The target is the bacterial small ribosomal subunit protein bS6, and the starting design is a helical minibinder of 92 residues.

Target sequence: MNAYELTVVLPGKITPAKKKQVLEKIESLIKTLKGKVKKIEEWGEIELAYTIKKNTTGFFLHFILELESKSGKILNSKFRLEEDIIRYLLIKGGDL

Starting design: MNIKSFEDFVKFAEELIKQFMKQLANGDPKDVRKALAEALKNQGFSKDEAKKLVIIFLLFVSRGYEEGISAEEVKDEFLAQLAAFLKKRKQQ

Backbone model:
């Protein structure tokens, strides 16, 4: 079990209903991987100097997680299928 | 007007990007994250701003690798992002 930071970027104009659905999917996936969500921070809408999939703003979610090291590939494959996740970044943070 | 201070920060950010690219080739990006965060705080960004900017920087670099965007273009995009954050701070 290792410490990870996950950043997920959604379209800046995402509806509250879709945001809730994405959050629930992420939390459910972490639970299925036998990980733990230590903290969720909603950084909110941030205007980007570069467009991401035709979005000029992104809604940023930042997670502090505990995951097994093999979970990264599974998260990657699941996030690529999610239309509302326009970018994501998983960083191994060492022991928290 | 503090144009010289901003120009010094831009030069520092360029050096930090170069060091980050070198350290990716040689090992552990954790030291680059710490260096960037400290540099940003020394330039007057808050702890929260520095945390967010470090993550945004890493997103820009990762996009560069995935999409084949040059390191120079990634640098220009990040510098534009820094300028946007500085503009918010000067709204008084």
């Amino acid at each position: 079990m290792n410490a990870y930071e996950l950043t997920v970027v959604l379209p800046g104009k995402i509806t509250p209903a879709k945001k809730k659905q994405v959050l629930e999917k992420i939390e459910s996936l972490i639970k299925t991987l036998k990980g733990k969500v230590k903290k969720i921070e909603e950084w909110g809408e941030i205007e980007l100097a570069y467009t991401i999939k035709k979005n000029t703003t992104g809604f940023f979610l930042h997670f502090i997680l505990e995951l097994e090291s093999k979970s990264g590939k599974i998260l990657n494959s699941k996030f690529r299928l999610e239309e509302d996740i326009i970018r994501y970044l998983l960083i191994k943070g060492g022991d928290l | 007007m503090n144009i010289k201070s901003f120009e010094d920060f831009v030069k520092f950010a360029e050096e930090l990007i170069k060091q980050f690219m070198k350290q990716l080739a040689n090992g552990d990006p954790k030291d680059v994250r710490k260096a960037l965060a400290e540099a940003l705080k020394n330039q007057g960004f808050s702890k929260d701003e520095a945390k967010k900017l470090v993550i945004i920087f890493l997103l820009f670099v990762s996009r560069g690798y995935e999409e084949g965007i040059s390191a120079e273009e990634v640098k220009d995009e990040f510098l534009a992002q820094l300028a946007a954050f500085l503009k918010k701070r000067k709204q008084q």

The binder lays its fourth helix across the target's strands. From that helix, Lys51, Lys52 and Ile55 gather around the target's Trp43, while Ile56, Leu58 and Leu59 cover the target's Phe60 and Leu89. Binder residues Arg33, Lys51 and Glu66 form salt bridges with the target's Glu5, Glu41 and Arg87, respectively. The fifth helix meets the target loop carrying Ala49 and Tyr50. All structures and effects described here come from computation, and none has been measured in an experiment.

The first step is Leu59Ile/Glu67Tyr. Leu59 rests against the target's Phe60 and Leu89, while Glu67 has no steady partner. Predicted affinity decreases, and the binder can no longer be placed reliably. Isoleucine branches closer to the backbone than leucine and may fit this hydrophobic patch less well, though the tyrosine could also be responsible.

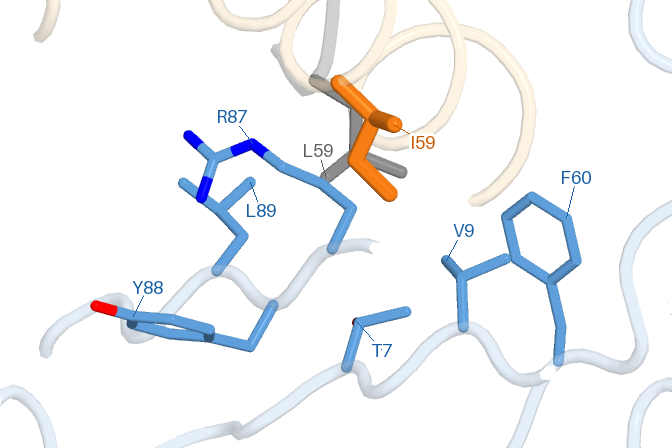
Leu59Ile near the target's Phe60 and Leu89, with the old side chain in gray, the new one in orange and target residues in blue. Only one of the repeated predictions is pictured each time, with dashes for its possible hydrogen bonds; the discussion ignores those that don't recur across predictions.

Step 2 applies Lys30Glu/Ile55Arg to the starting design. Lys30 makes no lasting contact, whereas Ile55 nestles among the target's Thr7, Trp43 and His62. The variant scores far below the start, and its binding mode is uncertain. A long, charged arginine in a snug site is the likelier cause, since burying a charge means stripping away its water.

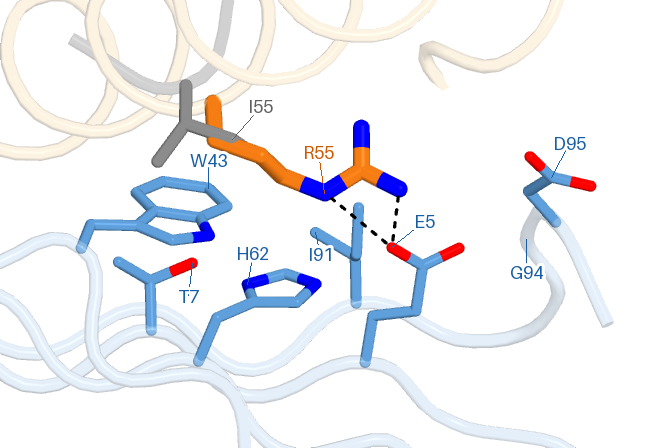
Ile55Arg with the target's Thr7, Trp43 and His62.

Next comes Lys52Trp/Ile55Val, which changes two residues lying against the target's Trp43. This design is predicted to bind more weakly, with no dependable placement to inspect. A bulky indole may crowd the target's own tryptophan, but this step cannot separate that from the shortening at position 55.

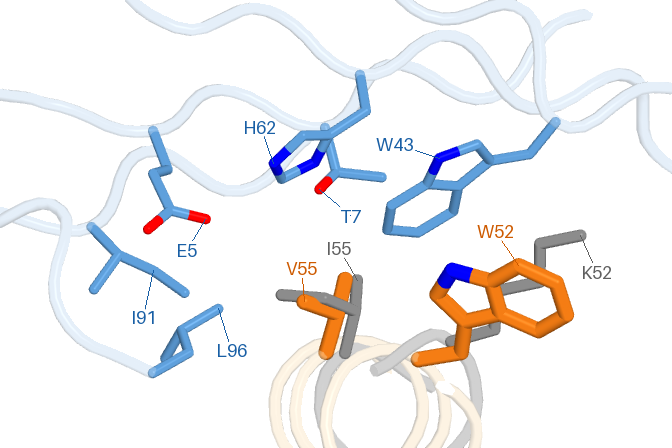
Lys52Trp and Ile55Val around the target's Trp43.

Step 4, Lys51Met/Ile55Leu, again alters Ile55, along with the lysine that touches the target's Trp43 and pairs with its Glu41. Predicted affinity decreases sharply, and the model settles on no clear arrangement. Methionine cannot form the salt bridge, and leucine distributes its bulk differently from isoleucine. Either change could matter.

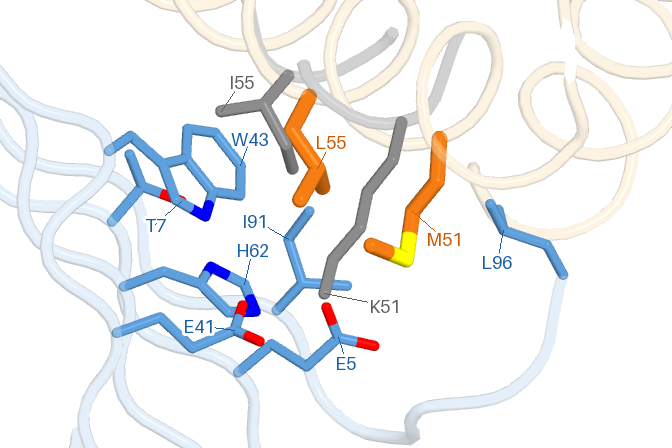
Lys51Met and Ile55Leu with the target's Glu41, Trp43 and Thr7.

In step 5, Lys52Arg/Arg63Leu replaces a lysine lying on the target's Trp43 and an arginine that leans on, and hydrogen bonds to, the target's Tyr50. The pair scores below the start. Arg52 keeps the tryptophan contact, and Leu63 reaches the target's Tyr50, Ile52 and Arg87 but cannot hydrogen bond. Elsewhere, the binder's Lys51 leaves Glu41 and takes over Glu5 from Arg33, and Ile56 loses the target's Phe60. These rearrangements may outweigh the new local packing.

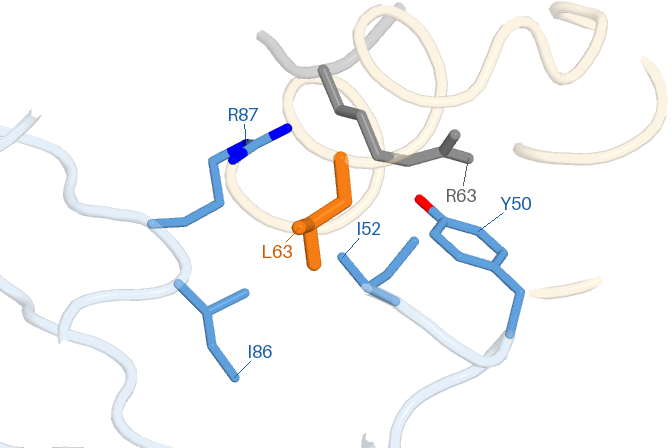
Arg63Leu beside the target's Tyr50, Ile52 and Arg87.

Step 6 tests Ile55Val alone, trimming the residue that meets the target's Thr7, Trp43 and His62. The edit is predicted to be tolerated, scoring about level with the start, which remains the best design so far. Valine gives up His62 but holds the other contacts, suggesting that a compact side chain branched near the backbone is enough. This also points to Lys52Trp as the main problem in step 3.

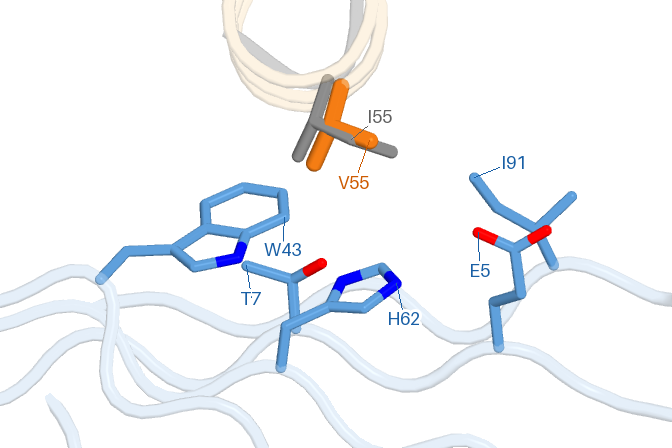
Ile55Val among the target's Thr7, Trp43 and His62.

Step 7 is Leu58Phe/Glu67Leu. Leu58 touches the target's Leu89, and Glu67 has no regular contact. The result is predicted to bind more weakly. Phe58 stays on Leu89 and Leu67 finds the target's Tyr50, but the binder's Lys51 again swaps Glu41 for Glu5, Arg33 loses its salt bridge, and Ile56 parts from the target's Phe60. As in step 5, added hydrophobic contact seems not to repay a disturbance elsewhere.

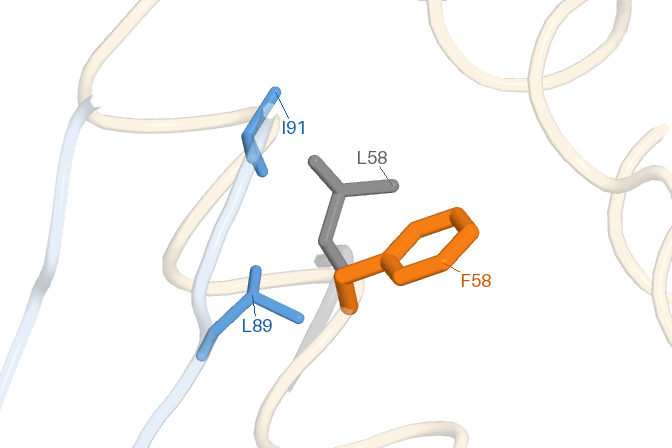
Leu58Phe next to the target's Leu89 and Ile91.

Leu59Val, in step 8, shortens the side chain lying on the target's Phe60 and Leu89. Predicted affinity decreases, and the binder's position becomes uncertain. Because the edit comes alone, the loss belongs to position 59. Taken with step 1, it suggests that this patch needs leucine's shape, with the branch farther from the backbone.

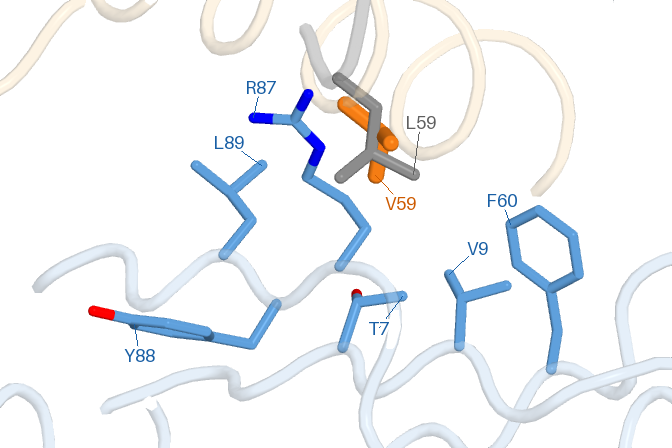
Leu59Val with the target's Val9, Phe60 and Leu89.

Step 9 combines Arg33Glu/Ala80Val. Arg33 pairs with the target's Glu5 and lies along its Ile91, while Ala80 only grazes the target's Ala49. The combination is predicted to be very damaging and yields no trustworthy complex. Reversing the charge could turn attraction to Glu5 into repulsion, and valine may be too large where alanine fits.

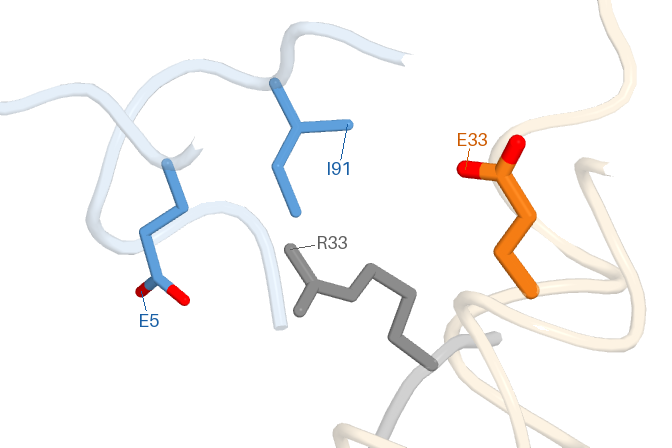
Arg33Glu near the target's Glu5 and Ile91.

In step 10, Leu58Lys puts a charged residue in place of the leucine on the target's Leu89. Predicted affinity is essentially unchanged, and the edit is not kept. Lys58 contacts both Leu89 and Ile91 of the target, probably through its hydrocarbon stem while the charged tip stays in water. The binder's Phe60 gains the target's Tyr50, and Arg33 loses its salt bridge.

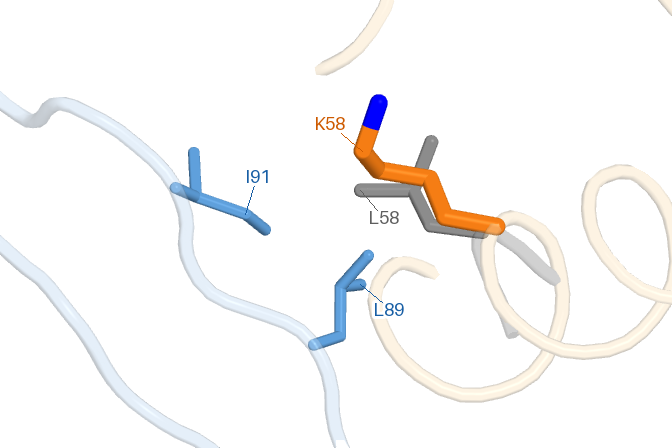
Leu58Lys alongside the target's Leu89 and Ile91.

Step 11, Asn26Phe, changes a residue in the second helix that has no steady contact with the target. The variant scores above the start and becomes the best design so far. Phe26 has no steady contact either, although the binder's Phe60 now meets the target's Tyr50. The contacts do not explain the gain well, and an indirect effect on the binder's own packing is one possibility.

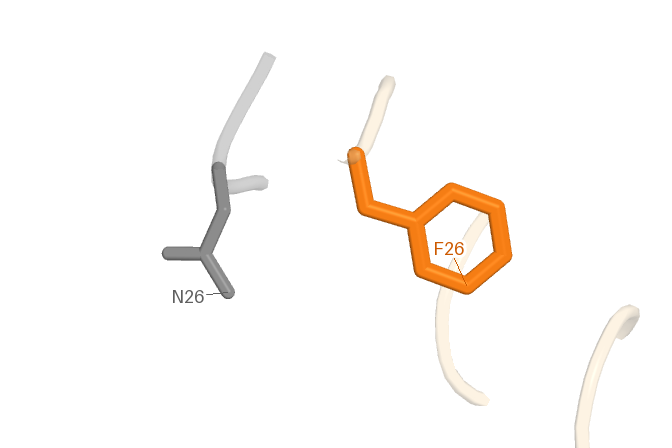
Asn26Phe, with the old binder overlaid on the new pose and no target residue near enough to draw.

Building on Phe26, step 12 introduces Arg63Met, replacing the arginine that rests on the target's Tyr50. It is predicted to bind more weakly than the best design so far. Met63 touches the target's Tyr50, Ile52 and Arg87, but the whole binder shifts. Its Lys51 moves from Glu41 to Glu5, Arg33 loses its salt bridge, and Ile55 leaves His62. As with leucine here, the cost may lie in how the rest of the interface resettles.

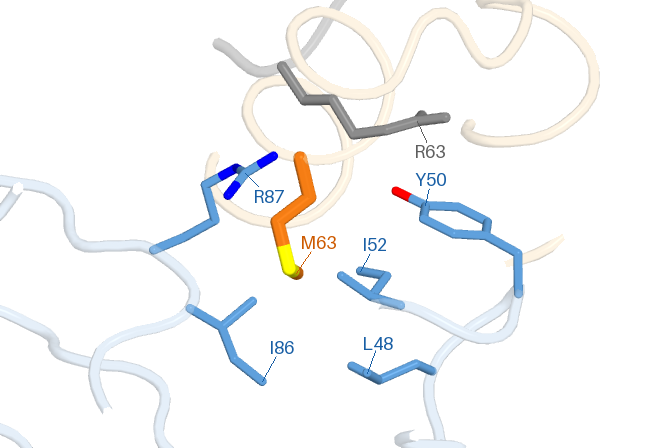
Arg63Met with the target's Tyr50, Ile52 and Arg87.

Step 13 is Glu66Leu/Ala80Ile. Glu66 forms the salt bridge with the target's Arg87, and Ala80 brushes the target's Ala49. Predicted affinity decreases steeply, leaving the binding mode unresolved. Leucine cannot pair with the arginine, and position 80 is enlarged as it was in step 9. Crowding there would fit both results, but neither isolates it.

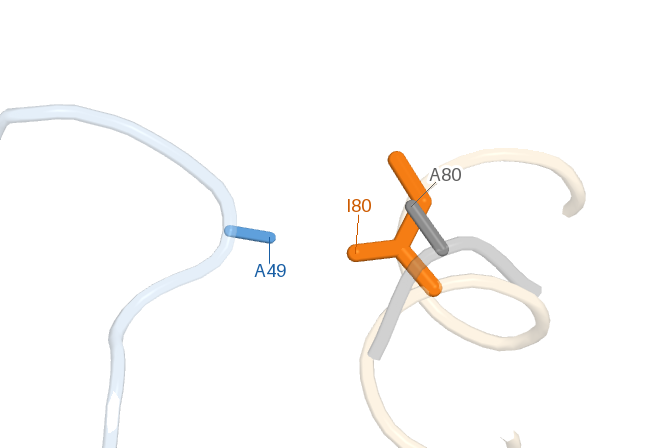
Ala80Ile beside the target's Ala49.

Step 14, Lys51Thr/Phe60Trp, replaces the lysine paired with the target's Glu41 and the binder phenylalanine touching the target's Tyr50. The design scores below the best so far. Thr51 finds no steady partner, and Trp60 contacts the target's Ile52 instead of Tyr50. The binder's Ser62 loses its hydrogen bond to the target's Arg87, and Arg63 comes close to that same positive charge. Lost polar partners and repulsion could both contribute.

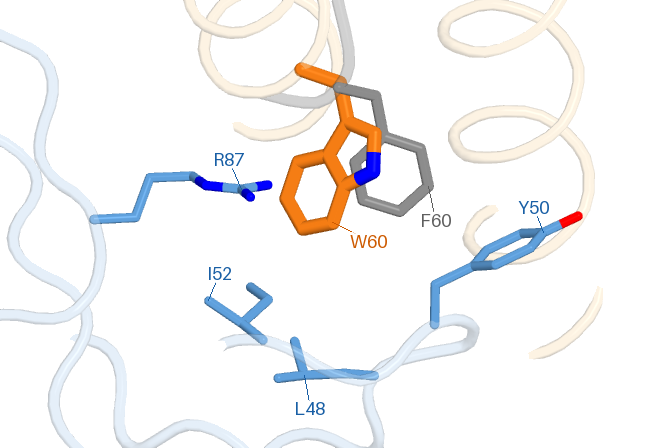
Phe60Trp near the target's Tyr50, Ile52 and Arg87.

In step 15, Pro29Lys/Glu77Met changes a loop proline with no steady target contact and a glutamate that now only skims the target's Ala49 and Tyr50. Predicted affinity increases, and both edits join Phe26 in the best design so far. Lys29 stays clear of the target. Met77 and Ala80 settle against Tyr50, while the binder's Phe60 and Arg63 let go of it. A flexible, nonpolar methionine plausibly suits the ring better than a carboxylate does, though Lys29 may also contribute.

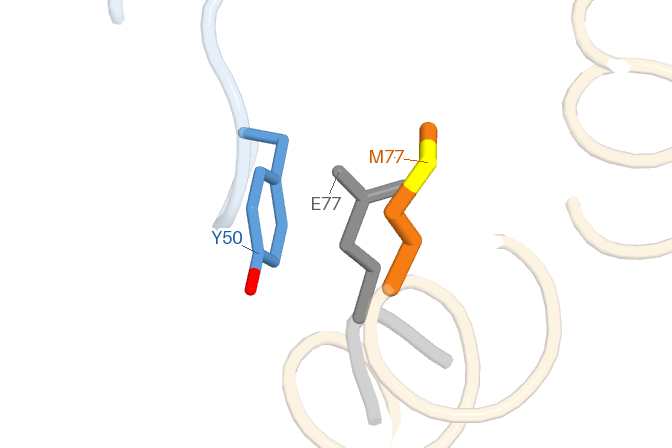
Glu77Met next to the target's Tyr50.

Step 16 revisits two of these positions with Phe26Tyr/Met77Phe. Phe26 has no steady target contact, and Met77 lies against the target's Tyr50. This pair is predicted to be strongly damaging. Tyr26 gains no partner, and Phe77 touches the target's Ala49 instead of Tyr50. The binder shifts, breaking its salt bridges from Arg33 to Glu5, Lys51 to Glu41 and Glu66 to Arg87, with Lys51 turning to Glu5. A rigid ring may not fit where methionine bends, although the hydroxyl at position 26 cannot be ruled out.

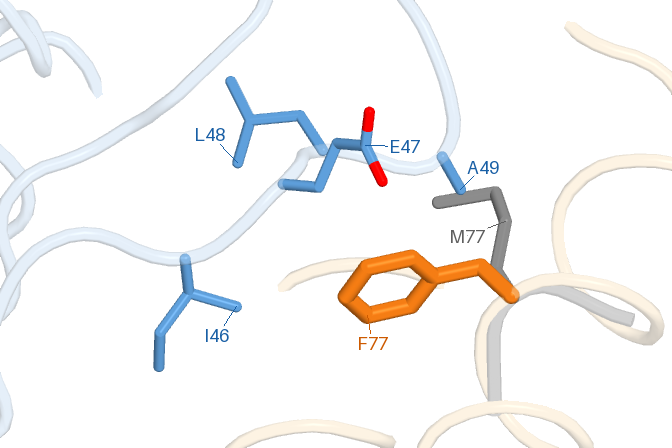
Met77Phe by the target's Ile46, Glu47, Leu48 and Ala49, with the old binder overlaid on the new pose.

Step 17 applies Ile55Val/Arg63Met to the design from step 15. There, Ile55 contacts the target's Thr7 and Trp43, while Arg63 hydrogen bonds to the backbone of the target's Thr51 and lies against its Arg87. The variant is predicted to bind more tightly, and both edits are carried forward. Val55 keeps those contacts, and Met63 sits among the target's Tyr50, Ile52 and Arg87. The binder's Ile56 gains Ile46, its Phe60 regains Tyr50 and its Glu67 hydrogen bonds to that tyrosine, though Ala80 leaves it and the Arg33 salt bridge is lost.

Neither edit helped alone in earlier designs. Arg63 now starts out against a like charge, so removing it may be worth more, and the smaller valine may let the helix settle. An edit's effect evidently can depend on the residues around it.

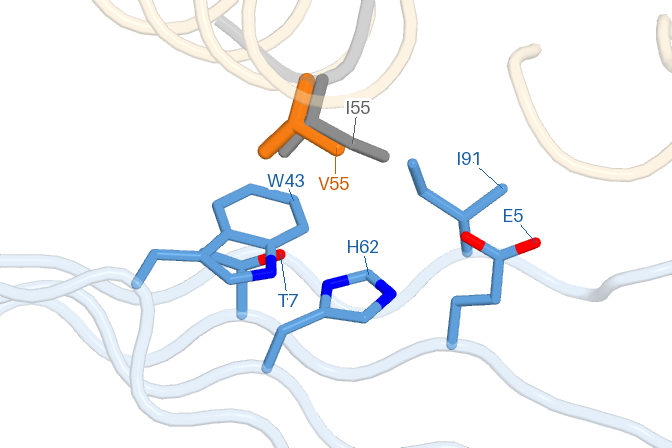
Ile55Val with the target's Thr7 and Trp43.

Step 18 is Met1Ser/Lys30Glu. Met1 has no steady target contact, and Lys30 is only just in touch with the target's Gly93 and Asp95. The pair scores above the best design so far and is kept. Ser1 makes no steady contact, Glu30 merely grazes the target's Gly94 and Asp95, and a contact that Phe26 had picked up with the target's Leu89 disappears. These contacts do not account for the gain. The result does support Ile55Arg as the likelier source of damage in step 2.

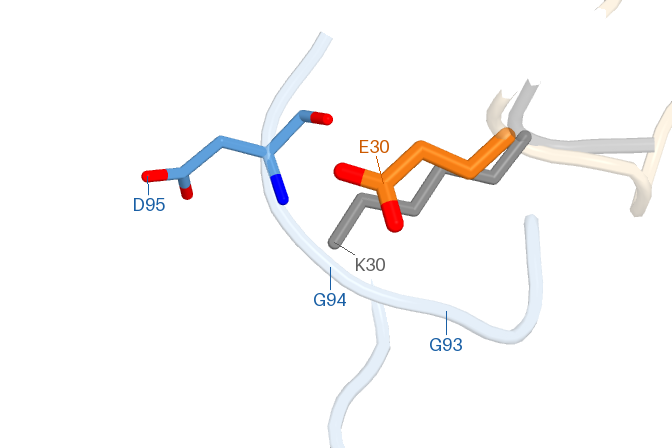
Lys30Glu near the target's Gly93, Gly94 and Asp95.

The design from step 18 is the best overall, carrying Met1Ser/Asn26Phe/Pro29Lys/Lys30Glu/Ile55Val/Arg63Met/Glu77Met. It scores far above the start, and its interface is predicted with confidence.

Final design: SNIKSFEDFVKFAEELIKQFMKQLAFGDKEDVRKALAEALKNQGFSKDEAKKLVVIFLLFVSMGYEEGISAEEVKDMFLAQLAAFLKKRKQQ

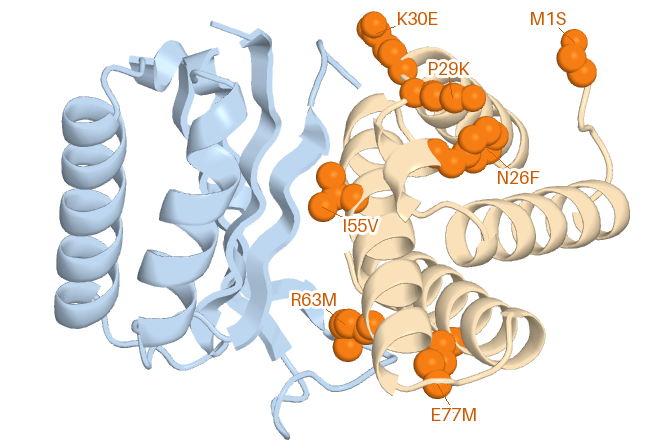
The final complex, with the target in pale blue, the binder in pale orange and side chains that differ from the start as orange spheres.

Against this target, the predictions favor a closely fitted hydrophobic helix face across the strands. Binder position 55 suits isoleucine or valine against the target's Thr7 and Trp43, and position 59 suits leucine against the target's Phe60 and Leu89. Ile56 extends this surface, while position 58 accepts leucine or lysine. Around the target's Tyr50, the predictions favor flexible methionines at 77 and, in the right surroundings, at 63, supported by the binder's Phe60 and Glu67.

The best-scoring design also keeps its polar anchors: Lys51 with the target's Glu41, Ser62 and Glu66 with its Arg87, and Gln81 with the backbone of its Glu47 and Ala49. The salt bridge from Arg33 appears dispensable. Phenylalanine at 26 is favored for reasons the interface leaves unclear.

The predictions argue against shortening Leu59. With less certainty, because the edits came in pairs, they also disfavor arginine or leucine at 55, larger aromatic side chains at 52, 58, 60 or 77, larger residues at 80, a negative charge at 33, and removing the charges at 51 and 66. Extra hydrophobic contact tends to be favored only when those anchors stay in place.